# Designing a minibinder for 30S ribosomal protein S15

The target is 30S ribosomal protein S15 from Planctomycetia.

Target sequence: MTLWKPVRLRWCSQADVLTAFQIVGREIRNKCRRFDGEGLSQADASELAGRIREQRELVRQLIDSRDGRRVRHLLKLNRKLRRRLLELAEKNGLEGTVLRSK

Starting binder: DKDEKDLEELKKAAQDKDASPKNVKKNVKKFKKLAKKFHKDGILTKEEDKDAQFAGKELEKAADEGEAEDGEEELAMALKLIEIMKQRLKLLKQ

Here is the predicted structure of the unmutated complex.
């Protein structure tokens, strides 16, 4: 029996956090592509907004690092995904409240 | 000292969750100006100044959008930089 593990496990290295960031990002992009073709529901939009927020929280673990250039880049990538979700939500007639869900 | 008072005021302003968007943008502009001055004075590295300008720009955007969560990471960056500036300023004055 395999249980799902949350992304908030104790982190061992910056490489692990970067890998997790990329994996979550790929998941978000794949789902956005699928929903672009199939349509986006309010529930799916809320889940994607939550995953985008979780990806930003991964970057928080890197803020204490001395690689501010990397942190800036990752935050820009994360915001690009949020913009894509906004565009997809508008295309499907969803309101901006989907982006305010915590 | 004026810079020390400014940094303490900026720290308190950054922690004020009830601040209006106009006040947030005002304080962010002051933060960005102070970071640029500290870089010019050799207190911050060029990369630290770039962090400050990036965080400030993103905090201004978050204030315009009304989304407090969009700026939490950038706020953490700004608070860390304010503390670094406070610490280094004290060392220079000893």

Every structure here is predicted, and every verdict on binding is computed from those structures rather than measured.

## Candidate 1: alanine 76 to aspartate

What happens if alanine 76, in the binder's fourth helix, becomes aspartate?

Result: The mutation is predicted to destabilize the complex. Ala76 only grazes the target's Arg60 and Ile63, and with aspartate no reliable binding arrangement emerges. An arginine neighbor might seem to invite an acid, but a charge beside the hydrophobic Ile63 probably costs more than it earns. The starting binder remains the template, the design on which the next candidate is built.

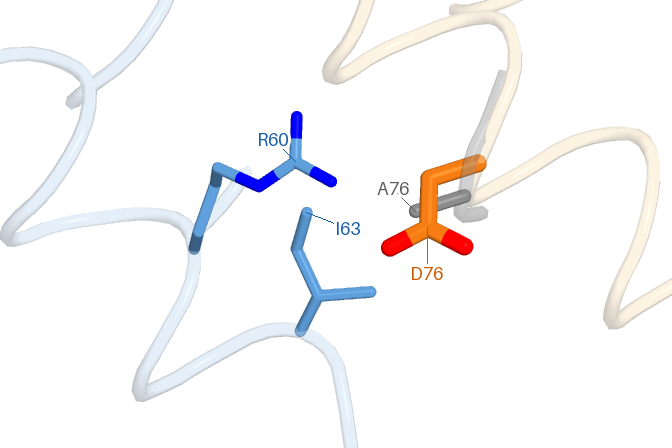
Alanine 76 to aspartate near Arg60 and Ile63, with the old side chain gray, the new one orange and the target's residues blue. In every panel, a dashed line is a polar contact in that particular model; some don't hold up in repeat predictions, and the text doesn't count them.

## Candidate 2: aspartate 51 to glycine

How does the binder fare with aspartate 51, in its third helix, changed to glycine?

Result: A large destabilization is predicted, and the template stays. Asp51 rests against the target's Gly68 and forms a salt bridge with Arg72, whereas the mutant cannot be placed with confidence. Glycine removes the charge and may also loosen the helix.

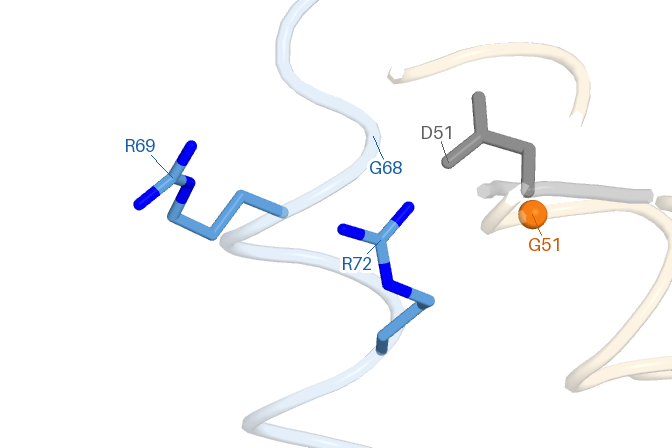
Aspartate 51 to glycine, with the target's Gly68, Arg69 and Arg72.

## Candidate 3: alanine 68 to glycine, alanine 76 to isoleucine

What comes of changing the binder's loop alanine 68 to glycine together with alanine 76 to isoleucine?

Result: The pair is predicted to stabilize the complex and becomes the template. Ile76 packs against the target's Arg60 and Ile63, which alanine hardly reaches. Position 68 has no lasting contact either way. Elsewhere, the binder's Asp70 gains a backbone hydrogen bond to the target's Arg79, while its Glu74 loses contact with Leu75. Better hydrophobic packing is a plausible cause, but glycine's flexibility may also contribute.

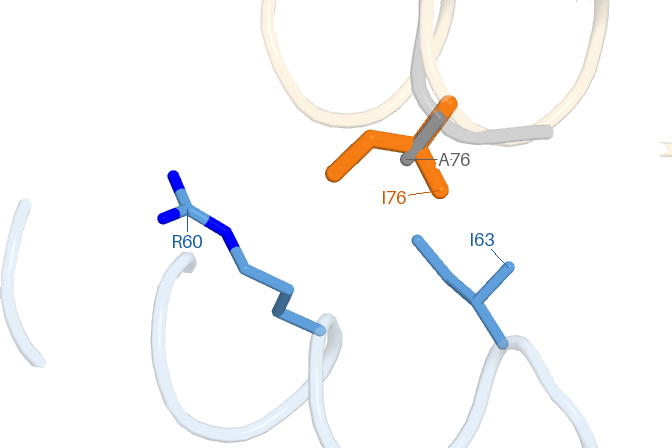
Alanine 76 to isoleucine, with the target's Arg60 and Ile63.

## Candidate 4: aspartate 51 to glutamine, glutamate 69 to histidine

What if the binder's aspartate 51 goes to glutamine and its loop glutamate 69 to histidine?

Result: Together they are predicted to destabilize the complex, so neither is kept. Gln51 packs against the target's Arg72, with a hydrogen bond replacing the salt bridge. Glu69 pairs with the target's Arg82, touches Arg100 and bonds to the Ser101 backbone; histidine instead hydrogen-bonds to Arg53 and leans on Arg53 and Ser101. Both mutations give up charge pairing, and either could be responsible.

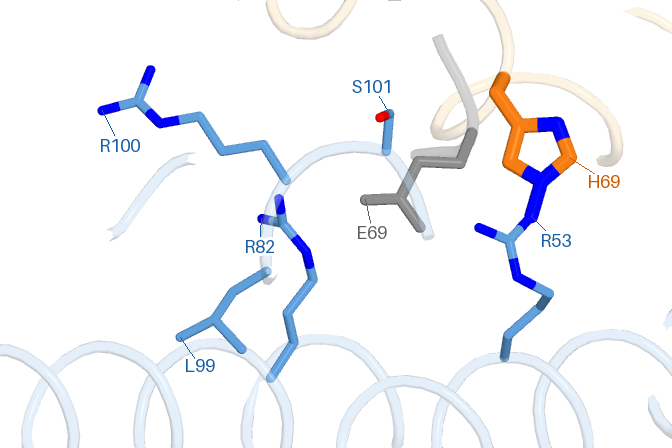
Glutamate 69 to histidine, with the target's Arg53, Arg82, Leu99, Arg100 and Ser101.

## Candidate 5: glutamate 72 to aspartate

What does shortening glutamate 72 to aspartate do in the binder's fourth helix?

Result: Predicted stability is about the same, and the template is retained. Both acids form a salt bridge with the target's Arg60, so length seems to matter little here. A new contact between the binder's Glu67 and the target's Arg100 brings no clear benefit.

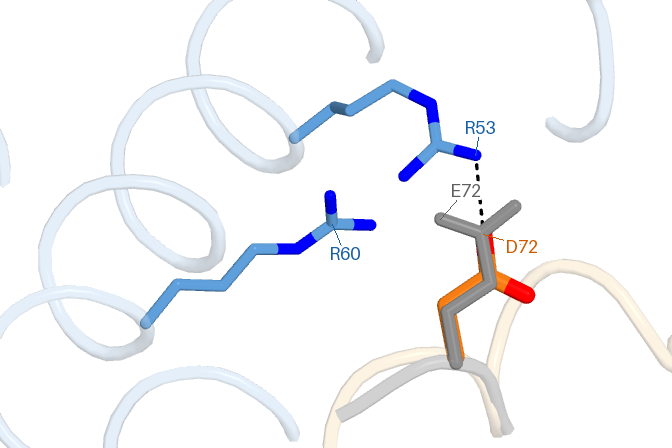
Glutamate 72 to aspartate, with the target's Arg53 and Arg60.

## Candidate 6: aspartate 70 to tyrosine

How does the complex respond when the binder's loop aspartate 70 becomes tyrosine?

Result: It is predicted to be about as stable as before, and Asp70 stays. The aspartate makes backbone hydrogen bonds to the target's Arg56 and Arg79, and both packs and pairs with Arg82. Tyrosine simply packs against Arg56 and Arg82. Aromatic rings sit well against arginine, which may offset the lost polar bonds.

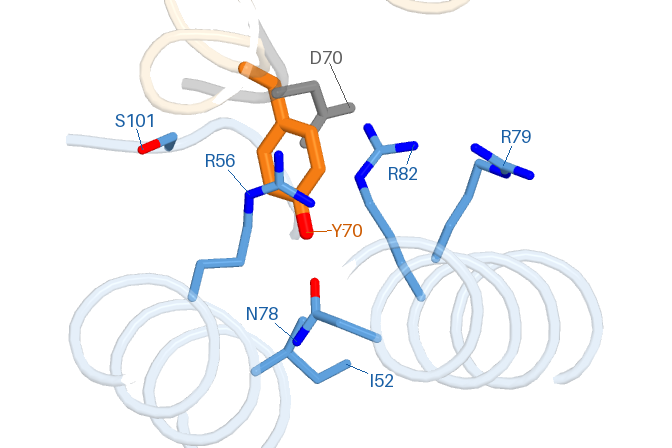
Aspartate 70 to tyrosine, among target residues including Arg56, Arg79 and Arg82.

## Candidate 7: glutamate 47 to isoleucine

What follows from changing glutamate 47 to isoleucine in the binder's third helix?

Result: The prediction is a destabilized complex, so the template holds. Glu47 forms salt bridges with the target's Arg69 and Arg72, while isoleucine only rests against Arg69. Farther away, the binder's Glu72 replaces Ile76 in packing against the target's Arg60. Hydrophobic contact appears to be a poor substitute for charge at position 47.

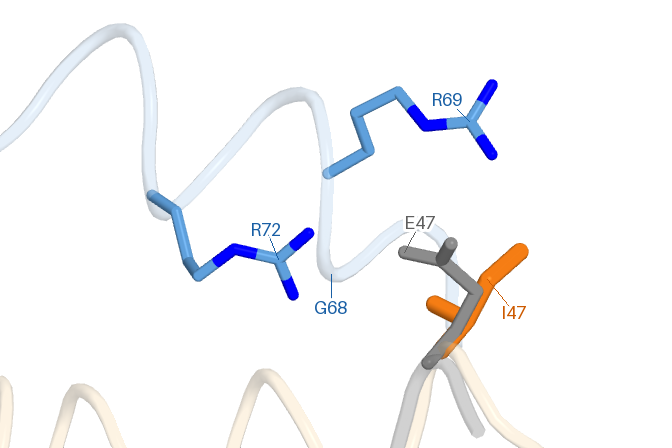
Glutamate 47 to isoleucine, with the target's Gly68, Arg69 and Arg72.

## Candidate 8: glutamate 69 to aspartate, glutamate 74 to arginine

What happens with the binder's glutamate 69 changed to aspartate and glutamate 74, in the fourth helix, to arginine?

Result: This combination is predicted to destabilize the complex severely and is dropped. In the template, Glu69 contacts the target's Arg82, Arg100 and Ser101, and Glu74 pairs with Arg56 and Arg79. The mutant has no dependable modelled position. Putting a positive charge among arginines is the likelier culprit, although this candidate cannot separate the mutations.

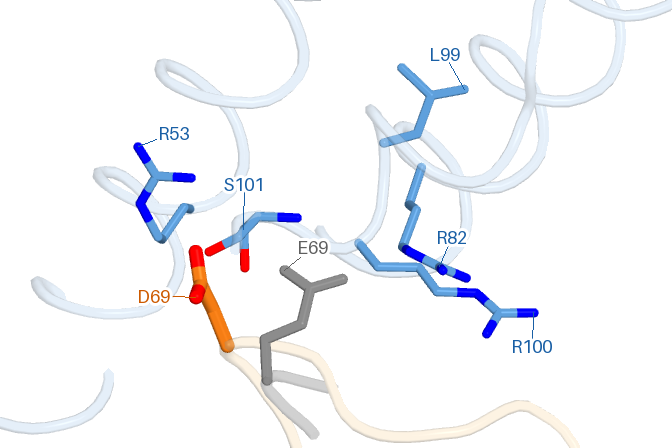
Glutamate 69 to aspartate, laid onto the earlier design's pose, near target residues including Arg53, Arg82 and Arg100.

## Candidate 9: glycine 71 to alanine

What is the effect of taking the binder's loop glycine 71 to alanine?

Result: Alanine is predicted to stabilize the complex, giving a new template. Glycine brushes the target's Arg56 and Arg79, alanine brushes only Arg79, and the binder's Glu72 now packs against Arg60. These small differences hardly explain the gain. Perhaps alanine stiffens the loop just ahead of the fourth helix.

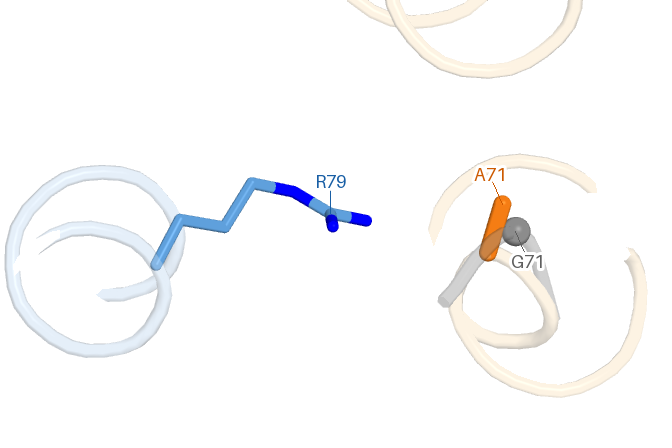
Glycine 71 to alanine, with the target's Arg79.

## Candidate 10: glutamate 69 to phenylalanine

What if the binder's glutamate 69 becomes phenylalanine?

Result: A large stabilization is predicted, and this candidate becomes the template. Glu69 has no persistent contact in the preceding template, whereas Phe69 packs against the target's Arg79, possibly through a cation–π interaction. The binder's Gly68 gains a backbone hydrogen bond to Arg82, and its Glu72 and Glu73 gain salt bridges with Arg53. These gains apparently outweigh the loss of the binder's Asp70 bridge to Arg82 and of its Glu58 and Glu72 packing against Arg79 and Arg60, respectively.

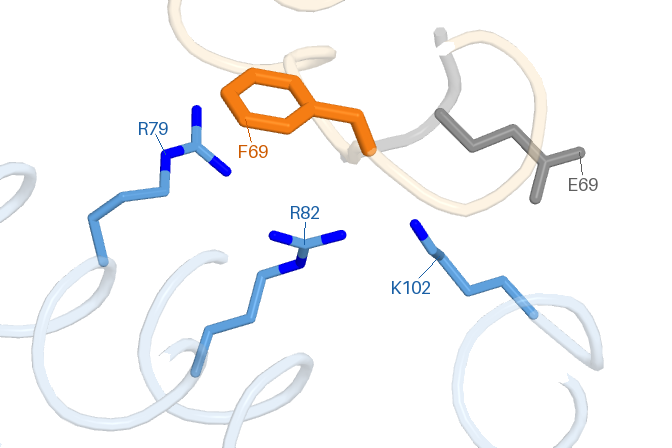
Glutamate 69 to phenylalanine, with the old binder laid onto the new pose beside the target's Arg79, Arg82 and Lys102.

## Candidate 11: glutamate 74 to alanine

How does the binder do with glutamate 74 changed to alanine?

Result: The complex is predicted to be greatly destabilized, and Glu74 is kept. The glutamate pairs with the target's Arg56 and Arg79 and lies against Leu75; with alanine, the binder's placement is uncertain. Since alanine adds no repulsive charge, the glutamate's own interactions seem essential.

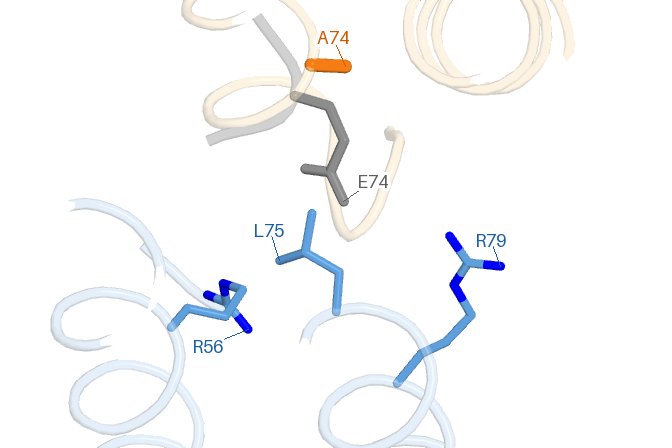
Glutamate 74 to alanine, with the target's Arg56, Leu75 and Arg79.

## Candidate 12: phenylalanine 54 to aspartate, glutamate 73 to aspartate

What comes of changing phenylalanine 54 to aspartate in the binder's third helix and glutamate 73 to aspartate in its fourth?

Result: The predicted effect is destabilizing, and the template stands. Phe54 covers the target's Arg72, Leu75 and Lys76, but Asp54 holds no steady contact. Glu73 pairs with the target's Arg53, Arg56 and Arg60 and touches Ile63; Asp73 keeps Arg56 but otherwise turns to Asn78 and Arg82. The binder shifts, its Glu47 losing Arg72 as its Asp51 picks up Lys76. Lost aromatic packing, shorter reach or both could account for the decline.

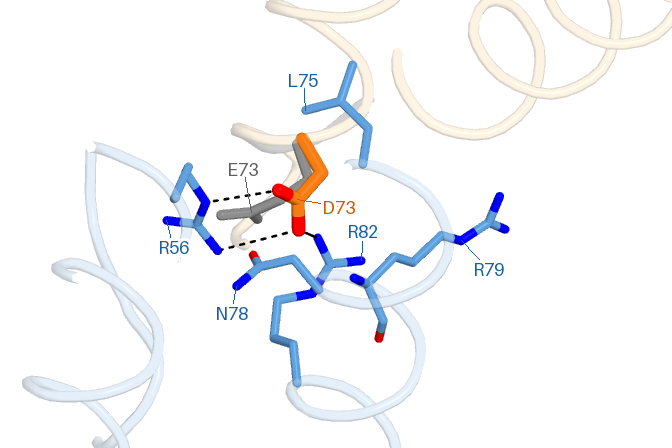
Glutamate 73 to aspartate, with the old binder laid onto the new pose near target residues including Arg56, Asn78 and Arg82.

## Candidate 13: glutamate 74 to tyrosine

What does the binder's glutamate 74 to tyrosine mutation do?

Result: It is predicted to destabilize the complex sharply and is discarded. Glu74's contacts with the target's Arg56, Arg79 and Leu75 give way to a model with no trustworthy fit. Neither a small side chain nor an aromatic one replaces the glutamate, suggesting that this site needs negative charge.

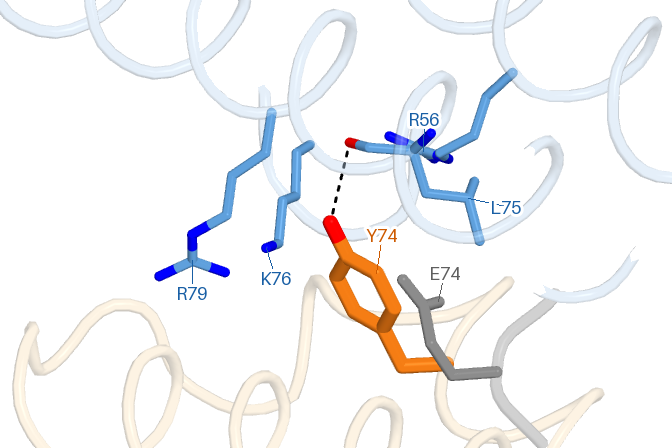
Glutamate 74 to tyrosine, with the target's Arg56, Leu75, Lys76 and Arg79.

## Candidate 14: phenylalanine 69 to lysine

What happens when the binder's phenylalanine 69 becomes lysine?

Result: Lysine is predicted to destabilize the complex heavily, so Phe69 stays. The ring's packing against the target's Arg79 disappears, and lysine finds no stable partner. The binder's Gly68 loses its bond to Arg82, and its Asp70 and Glu72 lose Arg53, although Asp70 regains Arg82. The ring probably organizes the loop, while a positive charge may be repelled by this basic surface.

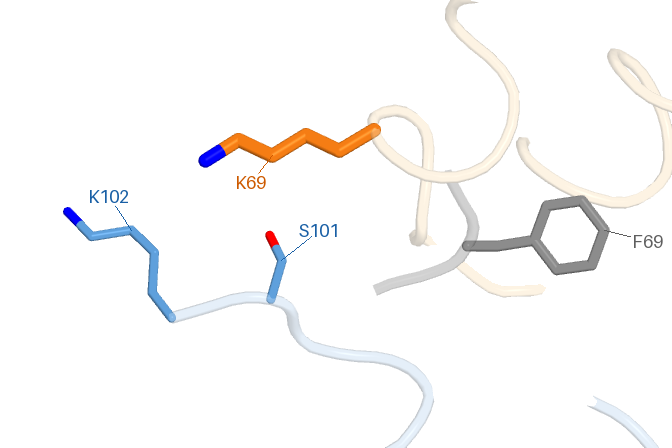
Phenylalanine 69 to lysine, with the old binder laid onto the new pose near the target's Ser101 and Lys102.

## Candidate 15: valine 28 to isoleucine

What about valine 28 to isoleucine, in the binder's second helix?

Result: No appreciable change in stability is predicted, and the template is unchanged. Neither residue makes steady contact with the target, which likely explains the indifference. The binder's Glu67 loses contact with the target's Arg100 at no evident cost.

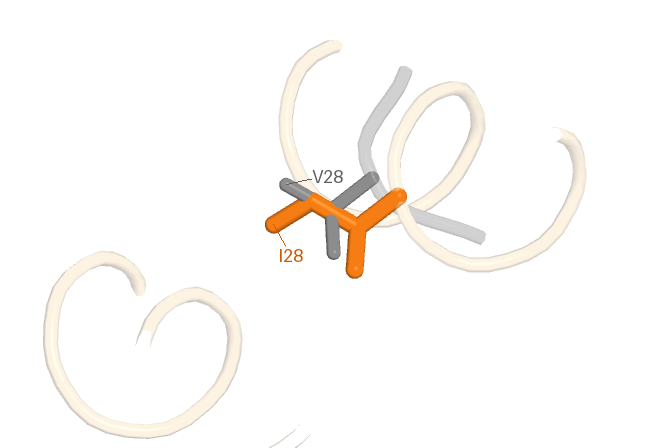
Valine 28 to isoleucine, with no target residue close enough to be drawn.

## Candidate 16: glutamate 47 to tyrosine, lysine 80 to arginine

How does the binder fare with glutamate 47 changed to tyrosine and lysine 80, in the fourth helix, to arginine?

Result: These mutations are predicted to destabilize the complex and are not adopted. Tyr47 scarcely touches the target's Arg72, with which glutamate forms a salt bridge. Arg80, like lysine, packs against the target's Ile63 and pairs with Asp64. Position 47 is the likelier cause, in line with the isoleucine result, though the pair does not prove it.

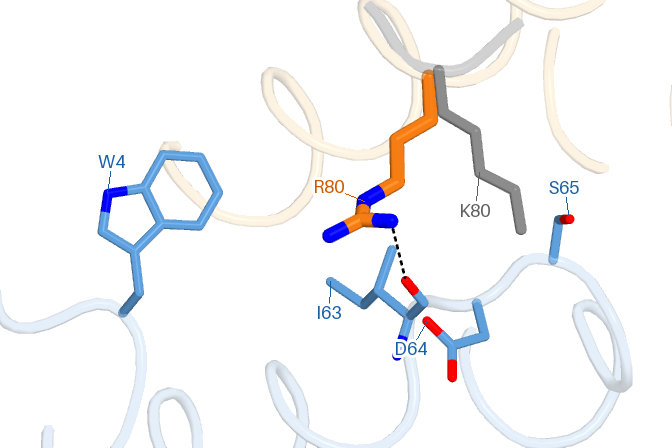
Lysine 80 to arginine, with the target's Trp4, Ile63, Asp64 and Ser65.

## The resulting design

The best design is candidate 10, which combines alanine 68 to glycine, glutamate 69 to phenylalanine, glycine 71 to alanine and alanine 76 to isoleucine. Its interface is modelled with confidence, and its complex is predicted to be far more stable than the starting one.

Final binder: DKDEKDLEELKKAAQDKDASPKNVKKNVKKFKKLAKKFHKDGILTKEEDKDAQFAGKELEKAADEGEGFDAEEELIMALKLIEIMKQRLKLLKQ

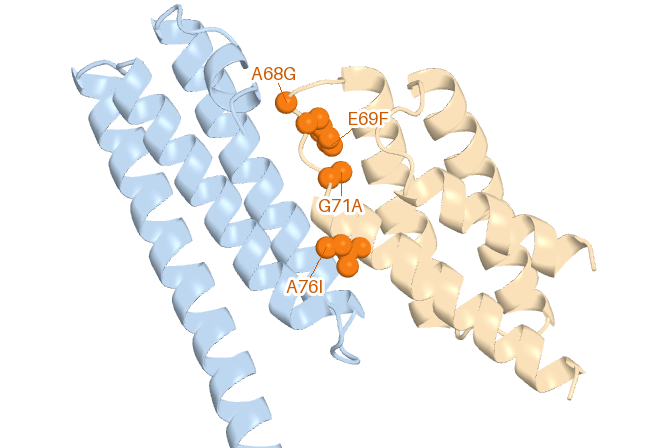
The final complex, with the target pale blue, the binder pale orange and the side chains that differ from the start as orange spheres.

## What this target wants

The predictions favor acids placed against the target's arginine-rich helices. The clearest are the binder's Glu74, facing Arg56 and Arg79, and its Glu47 and Asp51, facing Arg72. The binder's Glu58, Glu65 and Glu73 add further salt bridges, though none is tested alone. Position 72 accepts either acid, and position 70 tolerates tyrosine.

They also favor nonpolar packing among those charges: the binder's Phe69 against Arg79, Phe54 over Leu75, and Ile76 and Met77 against Ile63. Alanine is preferred to glycine at binder position 71, and a basic residue at 80 complements the target's Asp64.

The models argue against removing the acids at binder positions 47, 51 and 74, placing aspartate at 76, or putting lysine at 69. On this positively charged surface, the favored binder is acidic at specific sites and hydrophobic where it can pack.